# A Minibinder for a Plant Leucine-Rich Repeat Protein

The target is a leucine-rich repeat-containing N-terminal plant-type domain-containing protein from flowering plants (Mesangiospermae), possibly represented here by a single domain.

Target sequence: MEHVFKIGTSFPSGSLTYVDLSDNSFTSGIQQISVGTLERVVYLNLSHNLQEGQLPTSIEKLKALQSLDLSYNKFGFGLVEALANLSHLETLKLQRNQFTGRIPAEFLNLKNLKGLDLSDNLLVGEILAGKPLSDFPQSCFTGNTGLCGKPLSPCKS

Starting binder, 66 residues: LNVPPDVKISVKSGSGSMIVPGLFTFLELKEEVKRKVKENGLSDEDYENIKVILKVVKDEIKKREQ

Folding the sequences together gives this model.
């Protein structure tokens, strides 16, 4: 089995842009990464680990992120509004966690979002109408028995 | 402190990339990273950022040995 750092030479020196620590059975790491000097990271993959607890608000310090994958972990508590401050975010994968609460209204501010997966969590409430959320298929939201509203079944009320 | 063989790390920067074999002690991993940083002409900033990642790896390996 081989685990390797690979550093590309096509960019100016001095900035780490791609980090993949997926599938490592790590129980933490996102806080250390988000408060460090990794402001130029474009791609962060911590999927398929054993991380738990609340996603830290310091996540917003990763200002250059275009792709964030925290899928297949044990994250809980609510989705933090701070995720919506990642203004360059294009892909957000949070499926297969234990996230609770509502989808923050601030997610409507993610104007560059073109990939989303919130499936298989404990999210509740109405999926707010409007872009970008209205652009995603039902499969991005399934497995959250408390969610309602398009593209899922209408809310009961 | 031994780095388990199933640990996977992949990083890229503007000046280079490296893959870390999973058959090192953590000390050997640090020395290999230092050597590759020097060999690839990477900046001090690149090394400081890689140290953040190495710290995460070190802390997680320690948890497994407790």
């Amino acid at each position: 089995m081989e685990h390797v750092f690979k550093i590309g030479t096509s960019f100016p020196s001095g900035s780490l842009t791609y980090v993949d620590l997926s599938d490592n059975s790590f129980t933490s790491g996102i806080q250390q990464i988000s408060v460090g000097t990794l402001e130029r990271v474009v791609y962060l993959n911590l999927s398929h680990n054993l991380q738990e607890g609340q996603l830290p608000t310091s996540i917003e310090k990763l200002k250059a992120l275009q792709s964030l994958d925290l899928s297949y972990n044990k994250f809980g508590f609510g989705l933090v509004e701070a995720l919506a401050n990642l203004s360059h975010l294009e892909t957000l994968k949070l499926q297969r966690n234990q996230f609770t609460g509502r989808i923050p209204a601030e997610f409507l501010n993610l104007k560059n979002l073109k990939g989303l997966d919130l499936s298989d969590n404990l999210l509740v409430g109405e999926i707010l109408a409007g872009k970008p959320l209205s652009d995603f298929p039902q499969s991005c939201f399934t497995g959250n028995t408390g969610l309602c509203g398009k593209p899922l079944s209408p809310c009961k009320s | 402190l031994n780095v388990p063989p199933d640990v996977k790390i992949s990083v890229k920067s503007g000046s280079g990339s490296m893959i870390v074999p999973g058959l090192f002690t953590f000390l050997e991993l640090k020395e290999e990273v230092k050597r590759k940083v020097k060999e690839n002409g990477l900046s001090d900033e690149d090394y400081e950022n890689i140290k953040v990642i190495l710290k995460v790896v070190k802390d997680e390996i320690k948890k497994r040995e407790q």

The target's site comprises a strand from Thr17 to Asp20, its flanking loops and a short helix bearing Gln32 and Ile33. The starting binder covers it with its first strand and second helix, and both binder strands also meet the target's N-terminal segment, His3 to Gly8.

All structures and binding effects here are computed predictions, and nothing has been measured. Each trial mutates the working design, the best binder so far, and is compared with it.

## The binder's strands and the helix beside them

Q: What does Ile50→Val do in the binder's second helix?

A: Predicted binding is about the same. Ile50 rests against the target's Phe5, whereas the shorter valine only grazes the target's Leu16. That ring contact appears dispensable. The starting binder remains the working design.

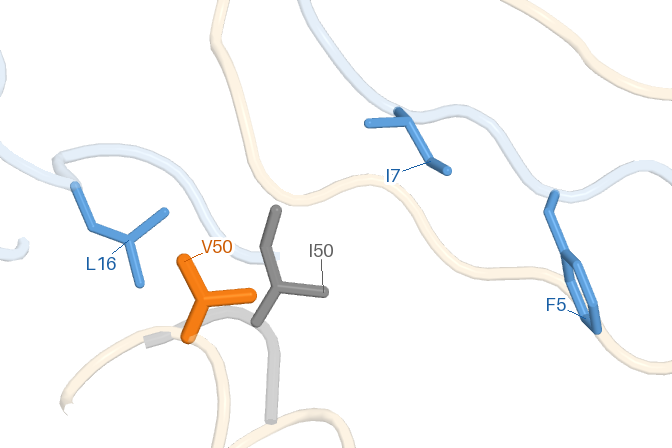
Ile50→Val near the target's Phe5, Ile7 and Leu16, with the old side chain gray, the new one orange and target residues blue. Each close-up shows one of several predicted models, with close polar atoms joined by dashes; a bond that most other predictions lack is treated as absent in the text.

Q: How does Val20→Ile fare in the second strand?

A: The predicted effect is neutral, and valine stays. Val20 pairs backbones with the target's Val4 and touches its Phe5, while isoleucine holds no consistent contact. This stretch of pairing seems to contribute little.

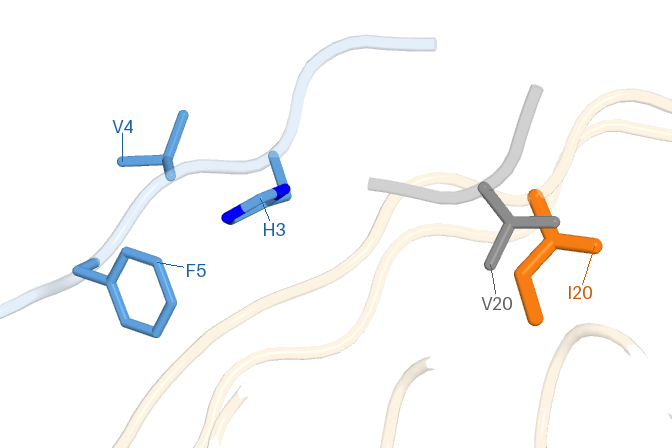
Val20→Ile with the target's His3, Val4 and Phe5.

Q: What follows from Val11→Thr/Ser43→Ile?

A: The pair is predicted to weaken binding and is dropped. Val11, on the first strand, lies against the target's Phe5, Leu16 and Val19; the loop residue Ser43 merely brushes its Gly14. The variant cannot be placed reliably. A hydroxyl among those nonpolar groups may be costly, but neither mutation is tested alone.

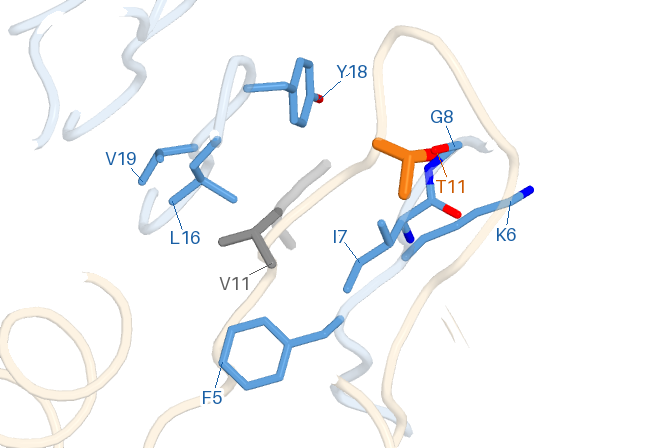
Val11→Thr, overlaid on the earlier pose, near the target's Phe5, Leu16 and Val19.

Q: What about Ile53→Val/Glu60→Lys, both in the second helix?

A: The predicted effect is negative, so both are discarded. Ile53 nestles against the target's Val19, Leu21 and Ile33, and Glu60 hydrogen-bonds to its Thr27 and Ser28. No dependable pose emerges. Either reduced packing or the loss of a hydrogen-bond acceptor could be responsible.

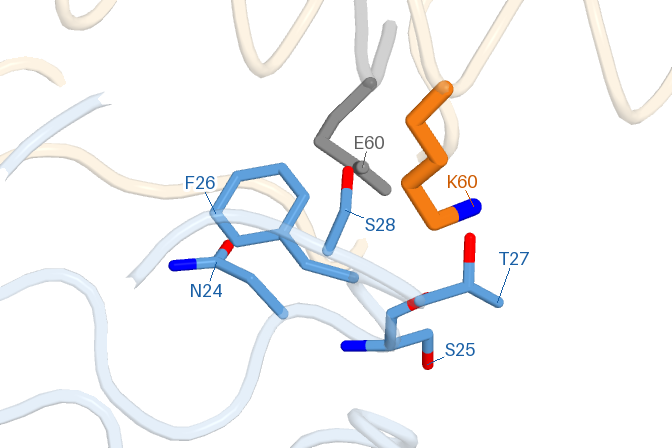
Glu60→Lys beside the target's Phe26, Thr27 and Ser28.

Q: Does Ser10→Val change anything on the first strand?

A: Predicted binding hardly moves, and serine stays. Valine preserves the backbone pairing with the target's Asp20 and adds packing on that residue and Tyr18. Binder residues 5 to 7 lose their hydrogen bonds to the target's His3, perhaps offsetting the gain.

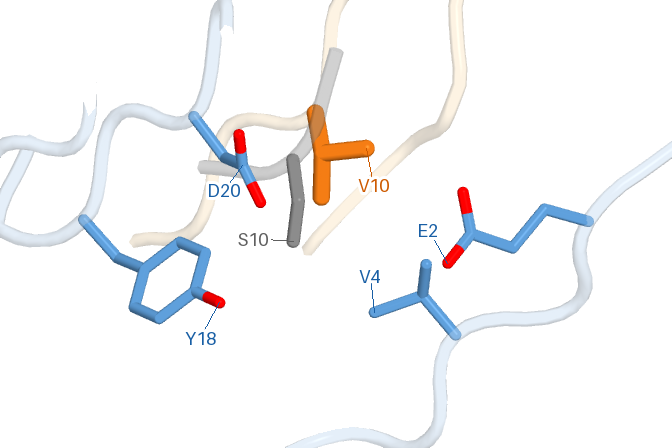
Ser10→Val near the target's Tyr18 and Asp20.

Q: What happens with Ile53→Pro?

A: It is predicted to weaken binding and is set aside. Isoleucine's fit against the target's Val19, Leu21 and Ile33 gives way to an uncertain pose. Proline has less reach and no backbone NH, so it probably disturbs the helix as well as the packing.

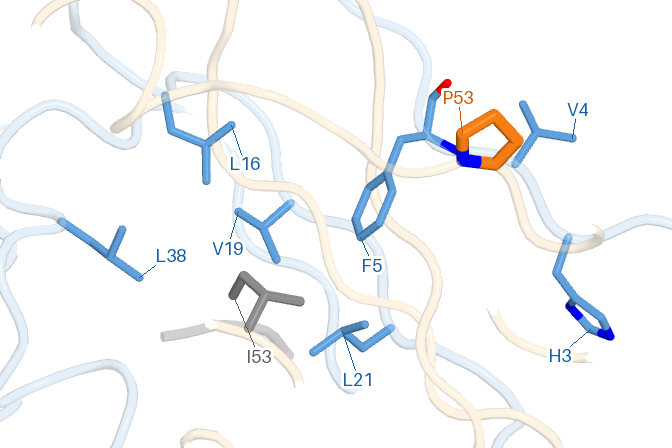
Ile53→Pro, overlaid on the earlier pose, near the target's Leu16, Val19 and Leu21.

Q: How does Ile19→Leu/Glu60→Arg compare?

A: Binding is predicted to weaken, and the pair is dropped. Ile19, on the second strand, lies along the target's Val4, Phe5 and Lys6. With no trustworthy pose, the cause is open, though arginine, like lysine, cannot accept hydrogen bonds as Glu60 can at the target's Thr27 and Ser28.

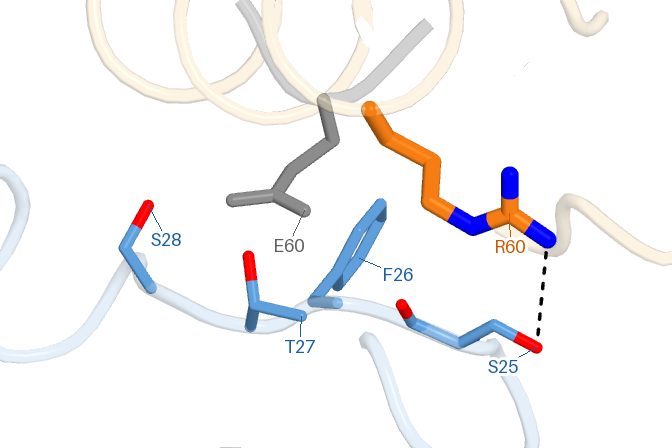
Glu60→Arg beside the target's Phe26, Thr27 and Ser28.

Q: And Ser43→Lys/Ile53→Phe?

A: The predicted effect is negative, with no settled pose, and neither is kept. Ser43 has little contact to lose, whereas a rigid ring may fit poorly where Ile53 meets the target's Val19, Leu21 and Ile33. The added charge at position 43 could also contribute.

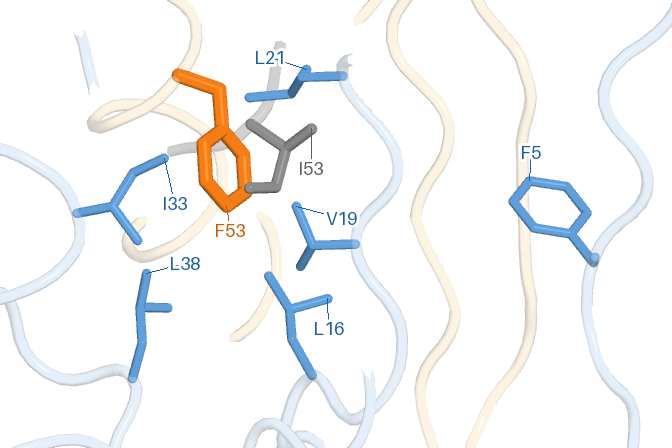
Ile53→Phe among the target's Val19, Leu21 and Ile33.

Q: What does Ile19→Ala do?

A: Predicted binding is essentially unchanged, so isoleucine remains. Alanine only skims the target's Val4 and Phe5, giving up Ile19's packing and backbone pairing. Again, the second strand's hold on the target's N-terminus looks expendable.

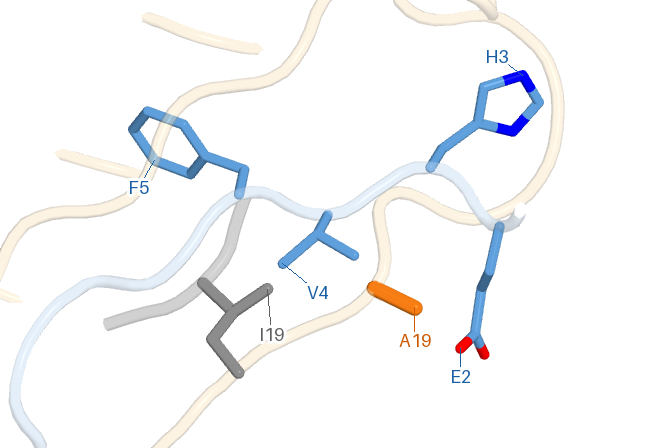
Ile19→Ala near the target's Val4 and Phe5, with the old binder overlaid on the new pose.

## The second helix and the target's loops

Q: What is the effect of Val56→Asn?

A: Asparagine is predicted to weaken binding and is not adopted. Val56 sits against the target's Phe26, Gly29 and Gln32, while the variant finds no reliable position. This spot probably favors a nonpolar group, since burying an amide costs its hydrogen bonds to water.

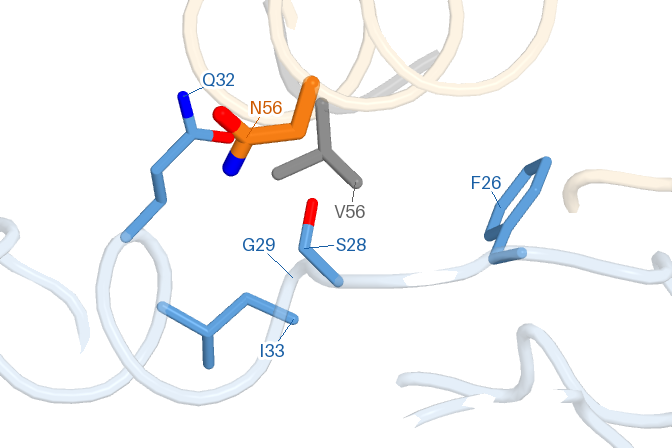
Val56→Asn, overlaid on the earlier pose, near the target's Phe26, Gly29 and Gln32.

Q: Where does Val7→Trp/Asp46→Pro lead?

A: The predicted effect is negative, and both are dropped. Val7, on the first strand, makes a backbone hydrogen bond to the target's His3. Asp46, in the second helix, touches the target's Gly14 and bonds to its Ser15 backbone. The new pose is uncertain; tryptophan's bulk or proline's lack of a polar side chain could explain it.

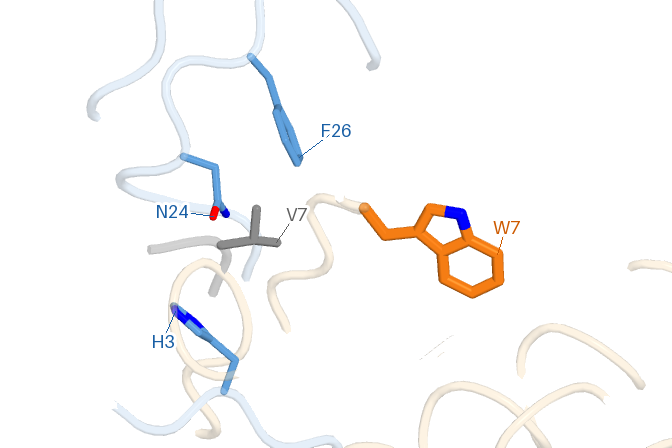
Val7→Trp, overlaid on the earlier pose, near the target's His3, Asn24 and Phe26.

Q: How does Asp59→Glu turn out?

A: There is no appreciable predicted change, and aspartate stays. Asp59 hydrogen-bonds to the target's Gln32, which the longer glutamate scarcely touches. That bond seems to be a minor contributor.

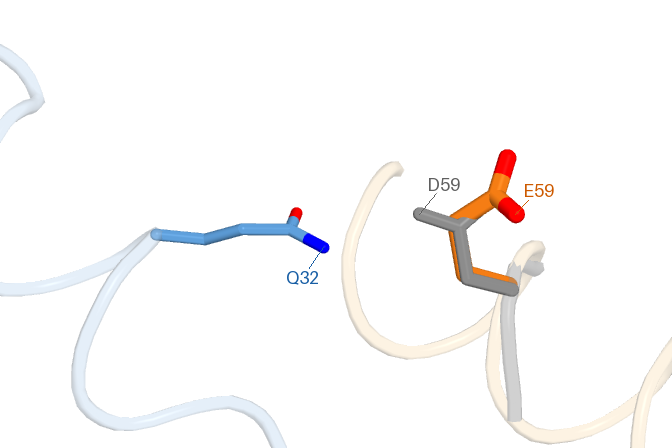
Asp59→Glu beside the target's Gln32.

Q: What comes of Glu60→Ala?

A: It is predicted to weaken binding, leaving no convincing pose, so glutamate stays. Glu60 packs against the target's Phe26 and Thr27 and bonds to both backbone and side chains of Thr27 and Ser28. Alanine can make none of those side-chain bonds. This lone mutation suggests that losing the carboxylate also hurt the lysine and arginine variants.

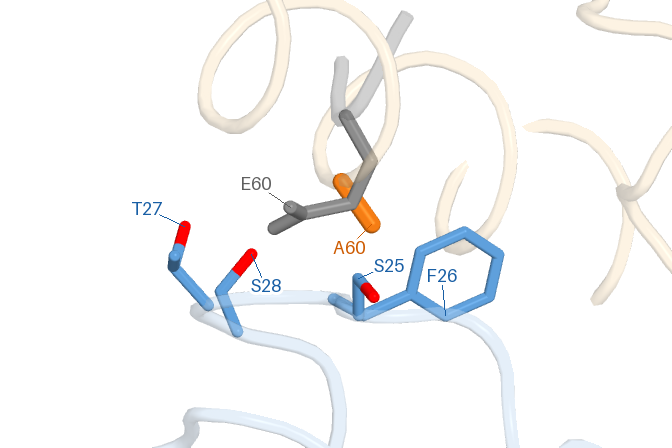
Glu60→Ala beside the target's Phe26, Thr27 and Ser28.

Q: What does Asn49→Glu do, earlier in the same helix?

A: It is predicted to strengthen binding greatly and enters the working design. Asn49 touches the target's Leu16 and Leu38 and hydrogen-bonds to its Thr37. Glutamate keeps both leucine contacts, adds Ser15 and bonds to the Leu16 backbone instead. Its longer, charged side chain plausibly suits an exposed backbone NH on this loop.

The pose also shifts. The binder's Asp46 now meets the target's Leu16 and its Val57 meets Phe26, while binder residues 5 to 7 release the target's His3. The benefit may therefore extend beyond the new bond.

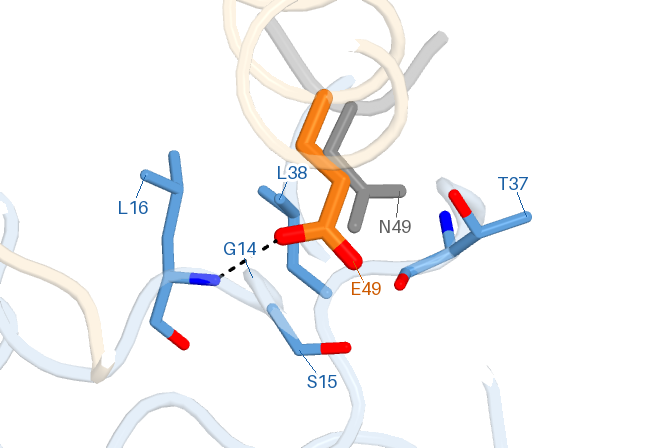
Asn49→Glu with the target's Ser15, Leu16, Thr37 and Leu38.

Q: How does Val7→Arg/Val56→Ser fare in this pose?

A: The predicted effect is strongly negative, and the pair is discarded. Both valines lie against the target's Phe26, and neither replacement does: arginine bonds to the target's Ser25, and serine makes a backbone bond to its Ser28. The binder's Glu60 also loses its bonds to the target's Thr27 and Ser28 backbone. Uncovering Phe26 is a likely cost, though the mutations cannot be separated.

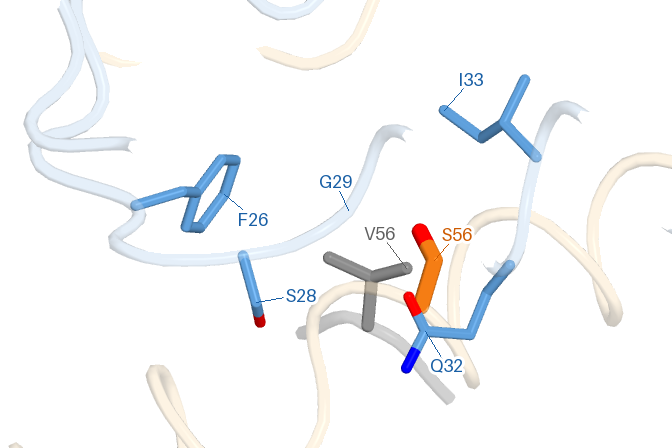
Val56→Ser near the target's Phe26, Ser28, Gly29 and Gln32.

Q: What about Val57→Ile/Lys63→Gln?

A: Together they are predicted to weaken binding and are dropped. Isoleucine retains valine's contact with the target's Phe26, but glutamine only brushes the target's Thr27, where Lys63 bonds to both Thr27 and Ser28. Losing that long donor is the more visible cause, although it is not isolated.

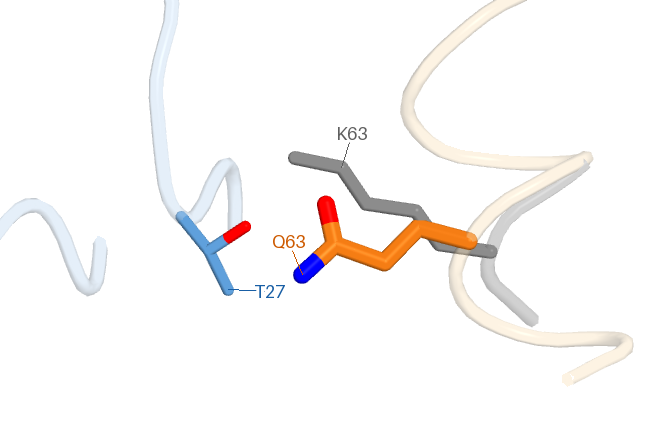
Lys63→Gln near the target's Thr27, with the old binder overlaid on the new pose.

## The first strand

Q: What does Asp6→Pro do?

A: It is predicted to strengthen binding substantially and joins Glu49 in the working design. Its own contacts explain little: aspartate grazes the target's Asp23 and Asn24, and proline only Asn24. Nearby, the binder's Pro5 gains contact with the target's Ser25, and its Lys8 forms a salt bridge with Asp23. Proline may stiffen this segment, or help by removing a negative charge near Asp23.

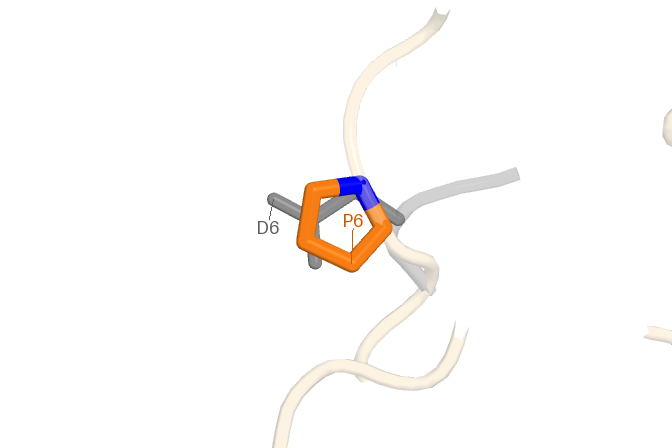
Asp6→Pro, with no target residue close enough to be drawn.

Q: And what follows from Pro5→Met/Ser10→Glu?

A: The predicted effect is positive, and both are kept. Position 5 moves its contact from the target's Ser25 to Phe26, a good partner for flexible, nonpolar methionine. Glu10 keeps the backbone pairing with the target's Asp20 and adds packing on Tyr18, but brings like charges close together. The binder's Val7 leaves Phe26, and its Lys8 loses the salt bridge. Neither mutation can claim the gain alone.

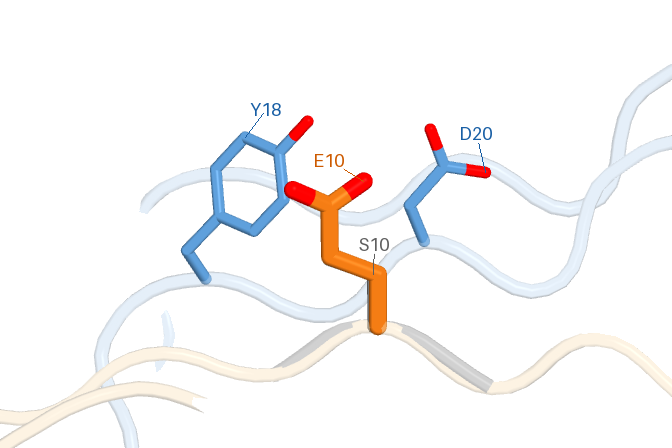
Ser10→Glu beside the target's Tyr18 and Asp20.

## The whole interface

The best design carries Pro5→Met/Asp6→Pro/Ser10→Glu/Asn49→Glu. It is predicted to bind far more strongly than the starting binder, with a confidently modelled interface.

Final sequence: LNVPMPVKIEVKSGSGSMIVPGLFTFLELKEEVKRKVKENGLSDEDYEEIKVILKVVKDEIKKREQ

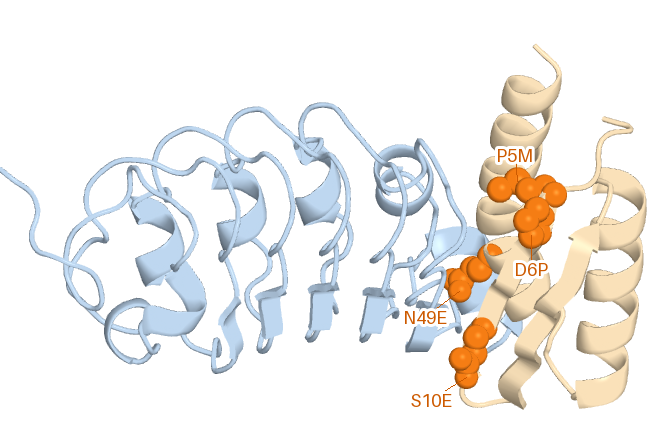
The final complex, with the target pale blue, the binder pale orange and side chains that differ from the start as orange spheres.

The predictions favor a nonpolar center. The binder's Ile9, Val11, Ile50 and Ile53 cover the target's Leu16, Val19 and Leu21, while its Met5, Val56 and Val57 surround Phe26. Alongside, binder positions 10 and 12 pair backbones with the target's strand, and proline is favored at position 6.

At either end of the second helix, the predictions favor charged side chains that hydrogen-bond to loops. The binder's Asp46 and Glu49 hold the target's Gly14 to Leu16, and its Glu60 and Lys63 hold Thr27 and Ser28. Contacts with the target's N-terminal segment appear optional.

The clearest things to avoid are proline at binder position 53, a polar residue at 56 and loss of the carboxylate at 60. Paired mutations also counsel caution about making position 11 polar, resizing 53 or replacing Lys63.